# A minibinder for an actinomycete MarR regulator

The surface covered by this binder was a patch of helices and short loops on a DNA-binding MarR family transcriptional regulator from Actinomycetes. It offered small alanines and an aromatic tryptophan, with charged side chains around them.

Target sequence: MDDGESLSEAFWGVARRLRHLNRQTMAPWDVTPGMWRALNALVDNGPIRLGDLAEKLHIAPRSTTEVVDDLQQRGLVERHPDPADRRAILVGLTEAGHAAATAIQEARTAEAARFFGALSPSDRDDLSRILHGLARD

Starting binder, 67 residues: GYSEAIRRALRILAEFVDLRQRAANAKNPEDRERLIAEIRRLIEGTDSPSVVRYIRRRFERFLRRHQ

In silico complex, binder last:
């Protein structure tokens, strides 16, 4: 048995579990992973133009517009004119958007703590070191 | 740090999520209808247009699934 192949299978097994937990964490808020990435980017960088948001998300502008449309329909974001350039449109979080983003981040933090809390502090430190080392290259 | 308006929105959203879950899990129609009425009162008492829009959309979807 190839030890590298076995490790790869174990890693993807854990990754699938984490993806499932992240999806479950966001489900009560009716926010998909794509919507979450956009909400989170707007917490850090908003209000910003759609093109700038697309760049931060590393996705096509059309995909960004679709996500923003979905979020706007839900009442989580809004568009408004850029005061510095009335032809430009900015996207920003509404009060509901800020609240939802905050609640989701708190839930994600709690879920991560539970997931990794099964490890001893020593094992968690080792895992963090190993994963960061692998991600560097 | 968030403003008082955002803290109010958090409390309202958390209450909505809780009431909806309890209504979904209700064992009898009387309890479900009581919880649905509580959600209507929550919406009625909410000032923020974006919070109302968010809750109302999700509440309407819930009602279609359970009515």
């Amino acid at each position: 048995m190839d030890d590298g192949e076995s490790l790869s299978e174990a890693f993807w097994g854990v990754a699938r579990r984490l993806r499932h937990l992240n999806r479950q964490t966001m489900a009560p808020w009716d926010v998909t992973p794509g919507m979450w990435r956009a909400l989170n980017a707007l917490v850090d960088n908003g209000p910003i133009r759609l093109g700038d948001l697309a760049e931060k998300l590393h996705i096509a502008p059309r995909s960004t517009t679709e996500v923003v449309d979905d979020l706007q329909q839900r009442g989580l974001v809004e568009r408004h004119p850029d005061p510095a350039d009335r032809r430009a449109i900015l996207v920003g979080l509404t009060e509901a958007g800020h609240a939802a983003a905050t609640a989701i981040q708190e839930a994600r933090t709690a879920e991560a703590a539970r997931f990794f809390g099964a490890l001893s502090p020593s094992d968690r430190d080792d895992l963090s070191r190993i994963l960061h080392g692998l991600a560097r290259d | 740090g968030y403003s008082e308006a955002i803290r109010r929105a958090l409390r309202i959203l958390a209450e909505f999520v809780d009431l909806r879950q309890r209504a979904a899990n209700a064992k009898n129609p009387e309890d479900r209808e009581r919880l649905i009425a509580e959600i209507r009162r929550l919406i009625e008492g909410t000032d923020s247009p974006s919070v109302v829009r968010y809750i109302r959309r999700r509440f309407e979807r819930f009602l279609r699934r359970h009515q």

Nobody measured binding here; every structure and outcome came from computational prediction.

The binder's first helix lay along the target's Trp29 and the stretch from His98 to Glu106. Its third helix faced the target's Asp30, Gln73 to Leu76, and Ala96. Every mutation was made in the binder, and each design was built on the running best and compared with it.

## Arg61→Gln

With Arg61→Gln, the modelled interface held about level. Arg61 had formed a salt bridge with the target's Asp30 while sitting near the like-charged Arg74. Glutamine only grazed Asp30, and binder Tyr54 gained contact with target Trp29. Losing an attraction and a repulsion together may have evened out. The starting design remained the running best.

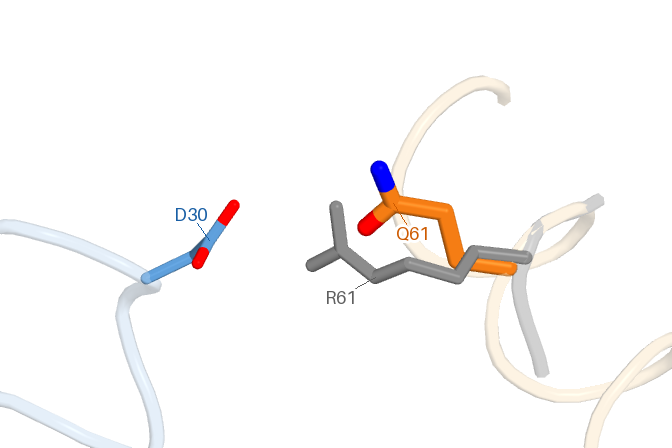
Arg61→Gln beside target Asp30, with the old side chain gray, the new one orange and target residues blue. Each close-up shows one of several predicted models, with close polar atoms joined by dashes; the discussion ignores those that don't recur across predictions.

## Leu10→Phe and Tyr54→Glu

Leu10→Phe with Tyr54→Glu gave a poorer predicted binder, which could not be placed reliably. Leu10 had rested on the target's Ala99 and Ala103. Tyr54 had lain against target Arg74 and Leu76 and hydrogen-bonded to the Trp29 backbone. Putting a charge in place of that ring may have been costly, though either mutation could have been responsible.

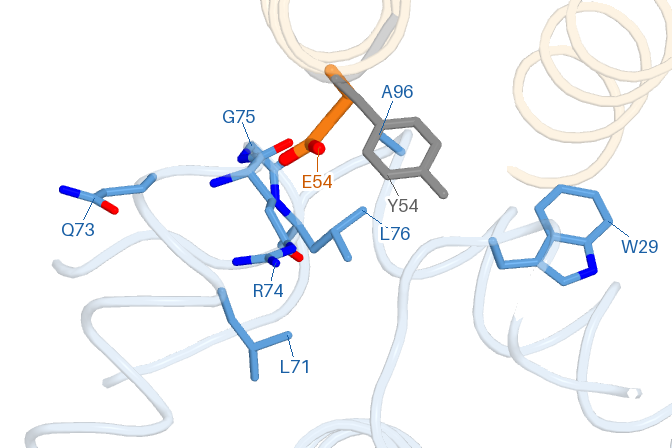
Tyr54→Glu laid onto the earlier design's pose, near target Trp29, Arg74 and Leu76.

## Ala5→Leu, Leu13→Asn, Val51→Leu and Arg53→Phe

The modelled interface deteriorated under Ala5→Leu, Leu13→Asn, Val51→Leu and Arg53→Phe, leaving no dependable arrangement. On the target, Ala5 had brushed Glu95, Val51 had met Ala96, and Arg53 had covered Gly75. Leu13 had sat against Trp29, Ala99 and Ala100, a nonpolar setting that would probably suit asparagine badly.

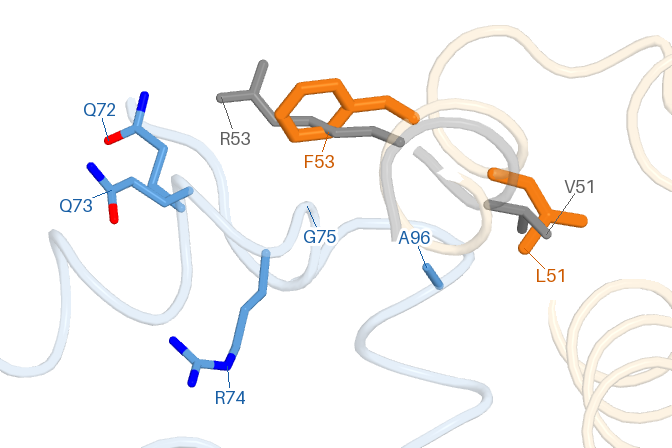
Arg53→Phe and Val51→Leu laid onto the earlier design's pose, near target Gly75 and Ala96.

## Tyr2→Trp, Leu10→Ile, Ser50→Ala and Arg61→Glu

Combining Tyr2→Trp, Leu10→Ile, Ser50→Ala and Arg61→Glu produced a poorer predicted binder of uncertain position. The mutations removed the hydroxyls through which Tyr2 and Ser50 could bond to the target's Glu106 and Ala96 backbone. They also reshaped position 10 and put an acid where Arg61 had paired with target Asp30. Their effects could not be separated.

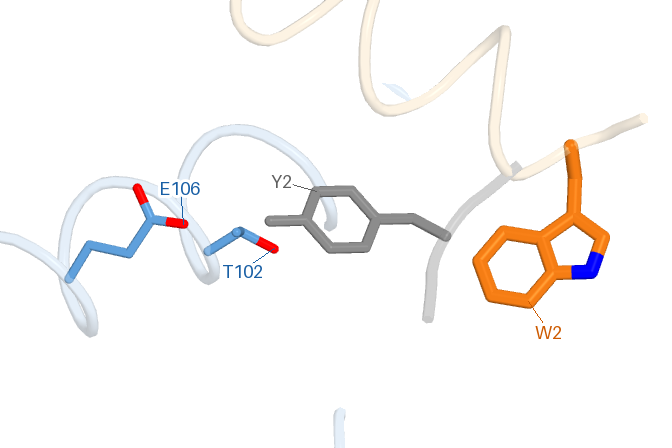
Tyr2→Trp laid onto the earlier design's pose, with target Thr102 and Glu106.

## Ile6→Val, Pro29→Asp, Tyr54→Phe and Arg57→Val

Ile6→Val, Pro29→Asp, Tyr54→Phe and Arg57→Val left the modelled interface roughly as good as before. Val6 still reached target His98, and binder position 29 stayed clear of the target. Phe54 gave up the backbone hydrogen bond but nestled against target Trp29 and Leu76. Val57 withdrew from target Gln73 and Arg74, shedding both contact and a likely repulsion. None of these mutations was carried forward at this point.

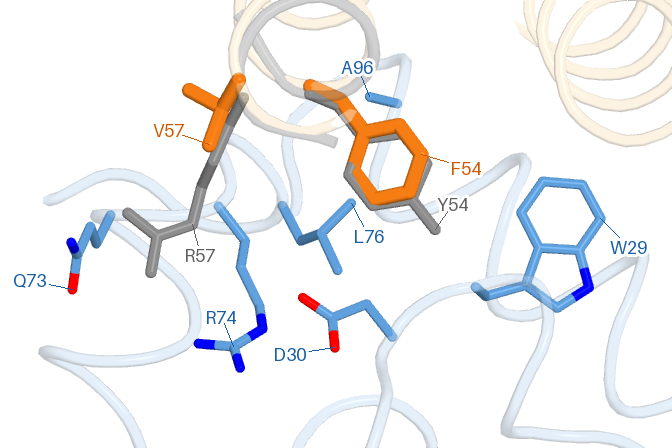
Tyr54→Phe and Arg57→Val near target Trp29, Gln73, Arg74 and Leu76.

## Ala9→Gly, Leu10→Phe, Arg57→Met and Arg61→Ser

The design carrying Ala9→Gly, Leu10→Phe, Arg57→Met and Arg61→Ser was a poorer predicted binder and found no trustworthy placement. Ala9 had lightly touched the target's Glu95 and Ala99. Glycine may have loosened the helix just beside the enlarged residue 10, while serine could not replace Arg61's salt bridge to target Asp30.

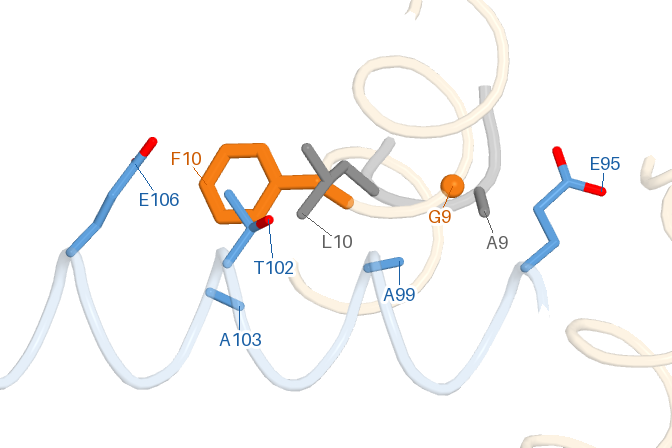
Leu10→Phe and Ala9→Gly near target Glu95, Ala99 and Ala103.

## Ala14→Lys and Arg20→Lys

With Ala14→Lys and Arg20→Lys, the modelled interface improved greatly. Ala14 had made no lasting contact, whereas the long, positive lysine reached the target's Glu106 and formed a salt bridge. Lys20 lost arginine's hydrogen bond to the target's Pro28 backbone, and binder Leu13 slipped off target Trp29. The new charge pair was the likeliest source of the gain, although neither mutation was tested alone. Both entered the running best.

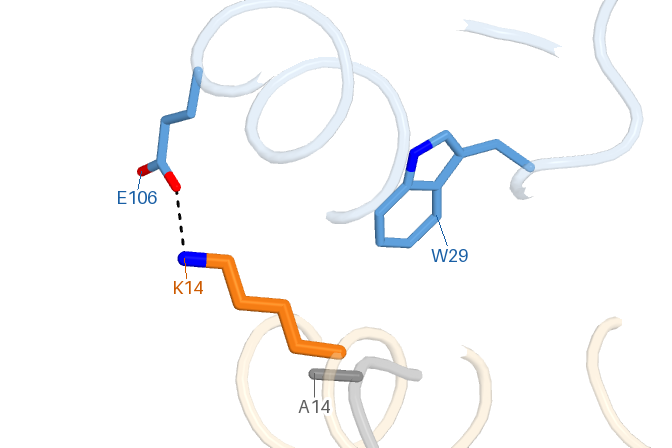
Ala14→Lys with target Trp29 and Glu106.

## Leu10→Phe and Arg53→Ala

Leu10→Phe and Arg53→Ala made a far poorer predicted binder. Phe10 kept the target's Thr102 and Ala103 but traded Ala99 for Glu106, to which it could offer no side-chain hydrogen bond. Ala53 no longer covered target Gly75 and only skimmed Arg74. Binder Arg57 also left that arginine, while Arg58 moved close to it. Either helix could have accounted for the loss.

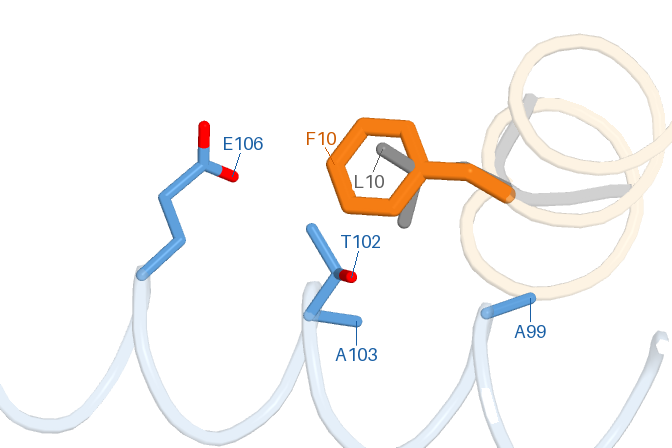
Leu10→Phe with target Ala99, Thr102, Ala103 and Glu106.

## Leu13→Ile

Leu13→Ile alone caused the modelled interface to deteriorate sharply. Leucine had lain on the target's Ala99 and Ala100, whereas isoleucine met Trp29 and Ala96 instead. The two are equally large and similarly hydrophobic, but isoleucine branches next to the backbone. Shape therefore seemed to matter here, with leucine better able to fit against the two alanines.

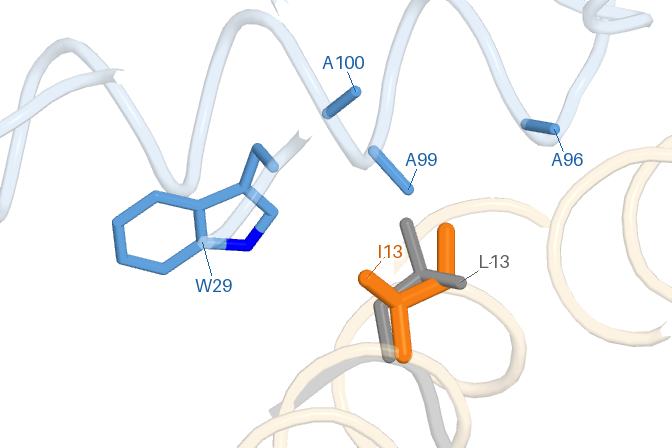
Leu13→Ile among target Trp29, Ala96, Ala99 and Ala100.

## Ala9→Val, Lys14→Tyr, Ser48→Asn and Arg61→Lys

A much poorer predicted binder came from Ala9→Val, Lys14→Tyr, Ser48→Asn and Arg61→Lys, with no credible placement. Tyrosine removed the charge that had paired with target Glu106, and valine added bulk near target Glu95 and Ala99. The other mutations altered the binder's partners for target Glu95 and Asp30. The missing charge was one plausible cause among several.

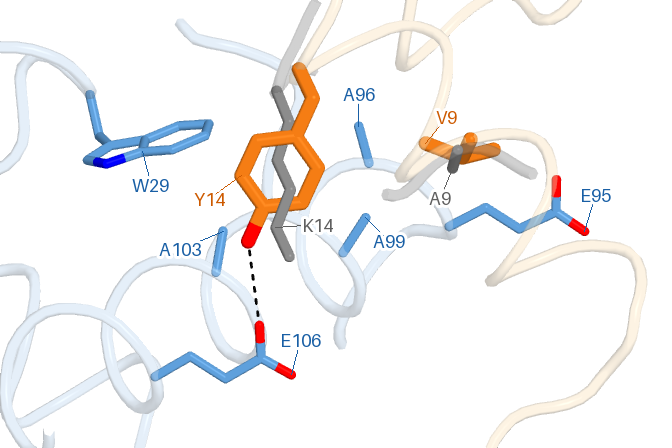
Lys14→Tyr and Ala9→Val near target Glu95, Ala99 and Glu106.

## Leu10→Tyr, Tyr54→Phe, Arg57→Val and Arg61→Lys

Leu10→Tyr, Tyr54→Phe, Arg57→Val and Arg61→Lys together yielded a better predicted binder. Tyr10 lay across the target's Thr102, Ala103 and Glu106, adding a hydrogen bond to Glu106 that phenylalanine could not have made. Binder Lys14 exchanged its salt bridge for contact with target Trp29, and Leu13 extended its contacts to Trp29 and Ala96.

On the third helix, Phe54 settled against target Trp29 and Leu76. Positions 57 and 61 lost their salt bridges to target Asp30, but Val57 also ended a like-charge encounter with Arg74. Since the mutations at 54 and 57 had appeared in an earlier neutral design, Tyr10 was a tempting explanation, though an unproven one. All four joined the running best.

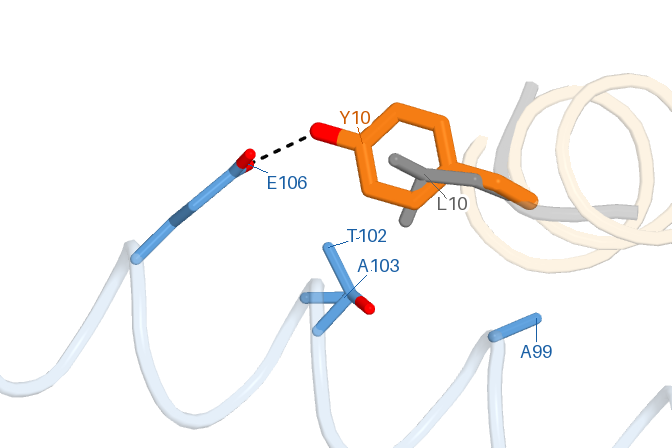
Leu10→Tyr with target Ala99, Thr102, Ala103 and Glu106.

## Tyr10→Leu, Leu13→Lys, Lys14→Ile and Arg53→Gln

After Tyr10→Leu, Leu13→Lys, Lys14→Ile and Arg53→Gln, the modelled interface deteriorated severely and the binder's position became uncertain. Lys13 would have brought a charge among the target's Trp29 and alanines, probably a heavy penalty. The design also lost Tyr10's hydroxyl, Lys14's charge, and the arginine that by now bonded to the backbone of target Gln72 and Gln73.

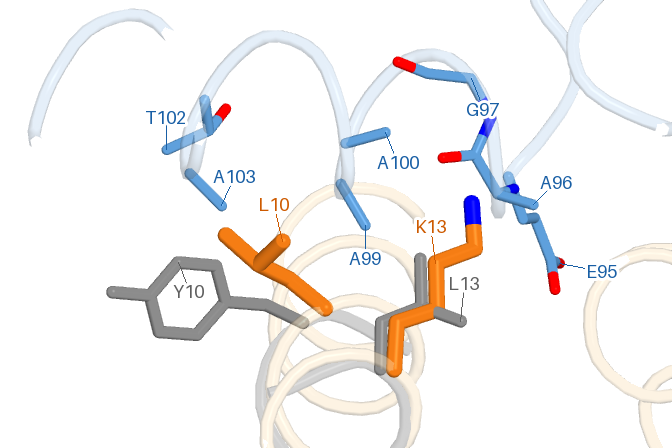
Tyr10→Leu and Leu13→Lys laid onto the earlier design's pose, near target Ala96, Ala99, Ala100 and Ala103.

## Ala9→Leu and Arg53→Asn

The pair Ala9→Leu and Arg53→Asn was a far poorer predicted binder, without a convincing docked position. Leucine may have crowded the target's Glu95 and Ala99, which alanine had only brushed. Asparagine was probably too short to reproduce Arg53's reach across target Gly75 to the Gln72 and Gln73 backbone.

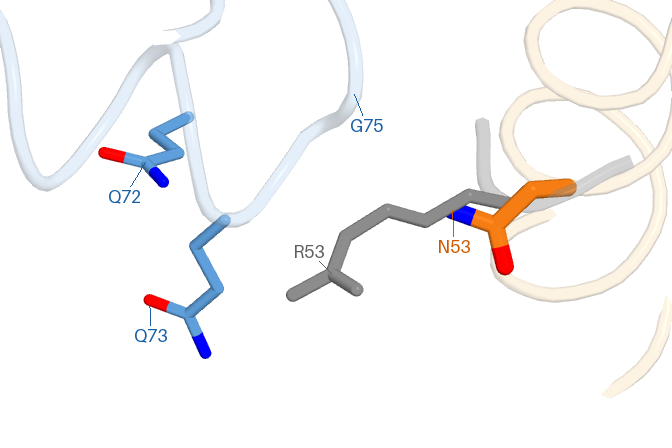
Arg53→Asn with target Gln72, Gln73 and Gly75.

## Tyr10→Leu, Lys14→Gln, Arg53→Asn and Phe54→Leu

Tyr10→Leu, Lys14→Gln, Arg53→Asn and Phe54→Leu made the modelled interface deteriorate steeply, and no reliable complex emerged. The binder lost the ring that had met target Thr102, Ala103 and Glu106, and the ring against target Trp29 and Leu76. Positions 14 and 53 also lost their positive charges. With both contacting helices altered, no single mutation could take the blame.

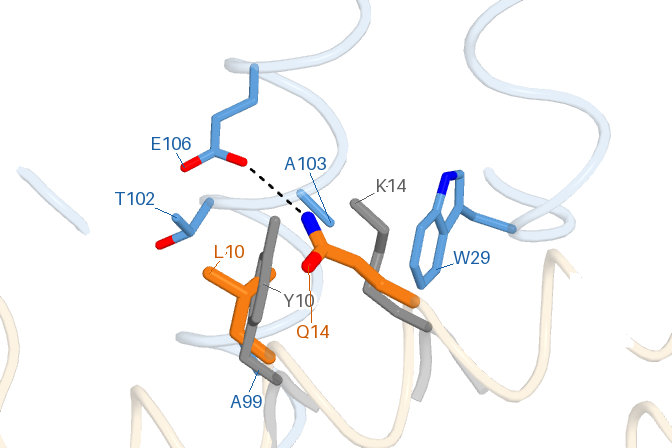
Tyr10→Leu and Lys14→Gln near target Trp29, Ala103 and Glu106.

## Tyr10→Arg and Pro29→Arg

Tyr10→Arg with Pro29→Arg resulted in a poorer predicted binder. Arg10 retained tyrosine's neighbours on the target, added Ala99, and formed a salt bridge with Glu106, as did binder Lys14. Binder Arg29, in the second helix, stayed away from the target. These contacts did not explain the decline, and they showed that added salt bridges were no guarantee of a gain.

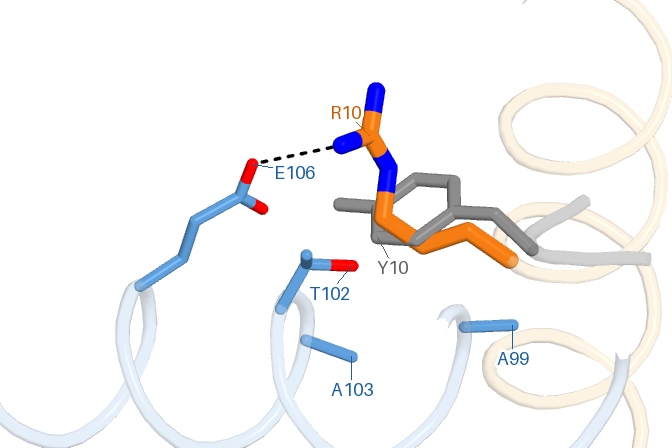
Tyr10→Arg with target Ala99, Thr102, Ala103 and Glu106.

## Lys14→Glu

On its own, Lys14→Glu made a much poorer predicted binder. Lysine had leaned on the target's Trp29. Glutamate lost that contact and placed a negative charge near target Glu106, while binder Tyr10 lost its close fit against the same residue. Repulsion was the natural inference, consistent with the earlier gain when lysine arrived.

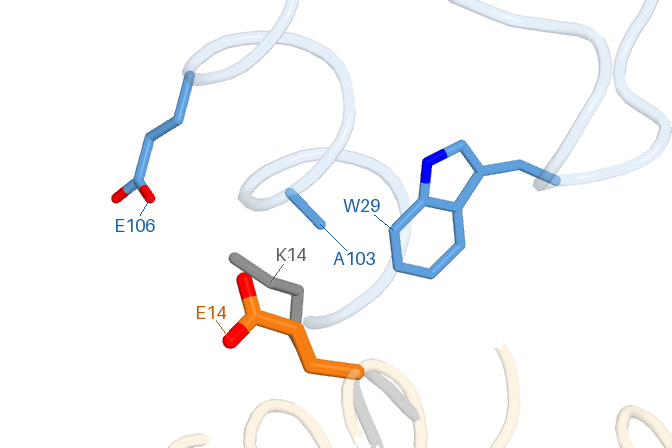
Lys14→Glu with target Trp29, Ala103 and Glu106.

## Arg58→Gln

The modelled interface improved with the single mutation Arg58→Gln. Arginine had paired with the target's Asp30, but close to the positive Arg74. Glutamine stayed against Asp30 and hydrogen-bonded to it without carrying a charge. Binder Lys61 took up a salt bridge to Asp30, itself nearing Arg74, and Lys20 bonded to the target's Pro28 backbone. A neutral donor apparently suited position 58 better, and this design became the running best.

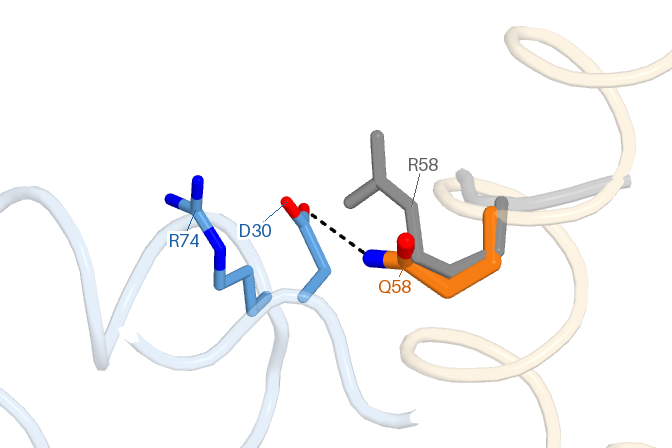
Arg58→Gln with target Asp30 and Arg74.

## Ala9→Ile, Ser48→Lys, Arg53→Asp and Gln58→Leu

Under Ala9→Ile, Ser48→Lys, Arg53→Asp and Gln58→Leu, the modelled interface deteriorated drastically, leaving the binder without a secure position. Ala9 and Ser48, both adjoining the target's Glu95, became bulkier. Aspartate could not donate Arg53's hydrogen bond to the target's Gln73 backbone, nor could leucine bond to target Asp30. Any of these might have contributed.

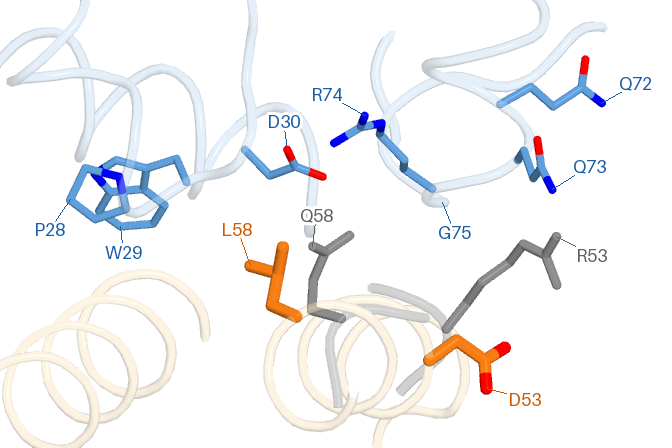
Gln58→Leu and Arg53→Asp near target Asp30, Gln73, Arg74 and Gly75.

## The final design

The best design overall was the one completed by Arg58→Gln, which also carried Leu10→Tyr, Ala14→Lys, Arg20→Lys, Tyr54→Phe, Arg57→Val and Arg61→Lys. It was a far better predicted binder than the start, with a confidently modelled interface.

Final sequence: GYSEAIRRAYRILKEFVDLKQRAANAKNPEDRERLIAEIRRLIEGTDSPSVVRFIRVQFEKFLRRHQ

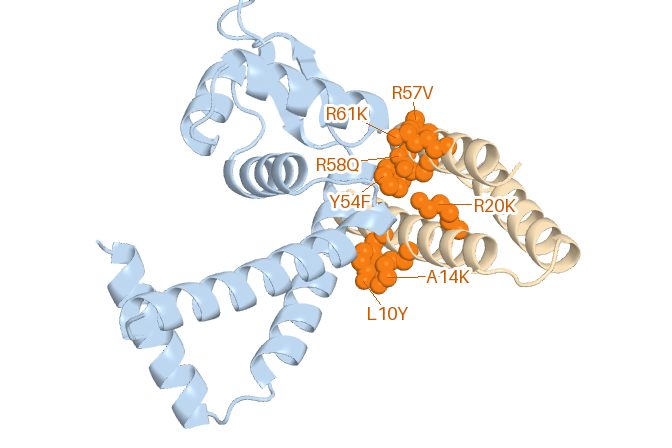
The final complex, with the target pale blue, the binder pale orange and side chains that differ from the start as orange spheres.

## What this target wanted

On the binder's first helix, the predictions favored leucine at 13 against the target's Trp29 and alanines, and lysine at 14, within reach of target Trp29 and Glu106. Single mutations argued against isoleucine at 13 and an acid at 14. Tyrosine at 10, offering both a ring and a hydrogen bond to target Glu106, had support only in combination.

On the third helix, the predictions favored neutral, polar glutamine at 58 beside target Asp30 and Arg74, and accepted either tyrosine or phenylalanine at 54 near target Leu76. Arginine at 57 or 61 appeared dispensable.

More tentatively, they favored keeping Ala9 small, Ser48 and Ser50 bonded to the target's Glu95 and Ala96 backbone, and Arg53 stretched across target Gly75. Every design that replaced one of these was a poorer predicted binder, though always with other mutations present. Overall, the predictions favored a closely fitted nonpolar centre ringed by hydrogen bonds, with each charge placed to suit all of its neighbours.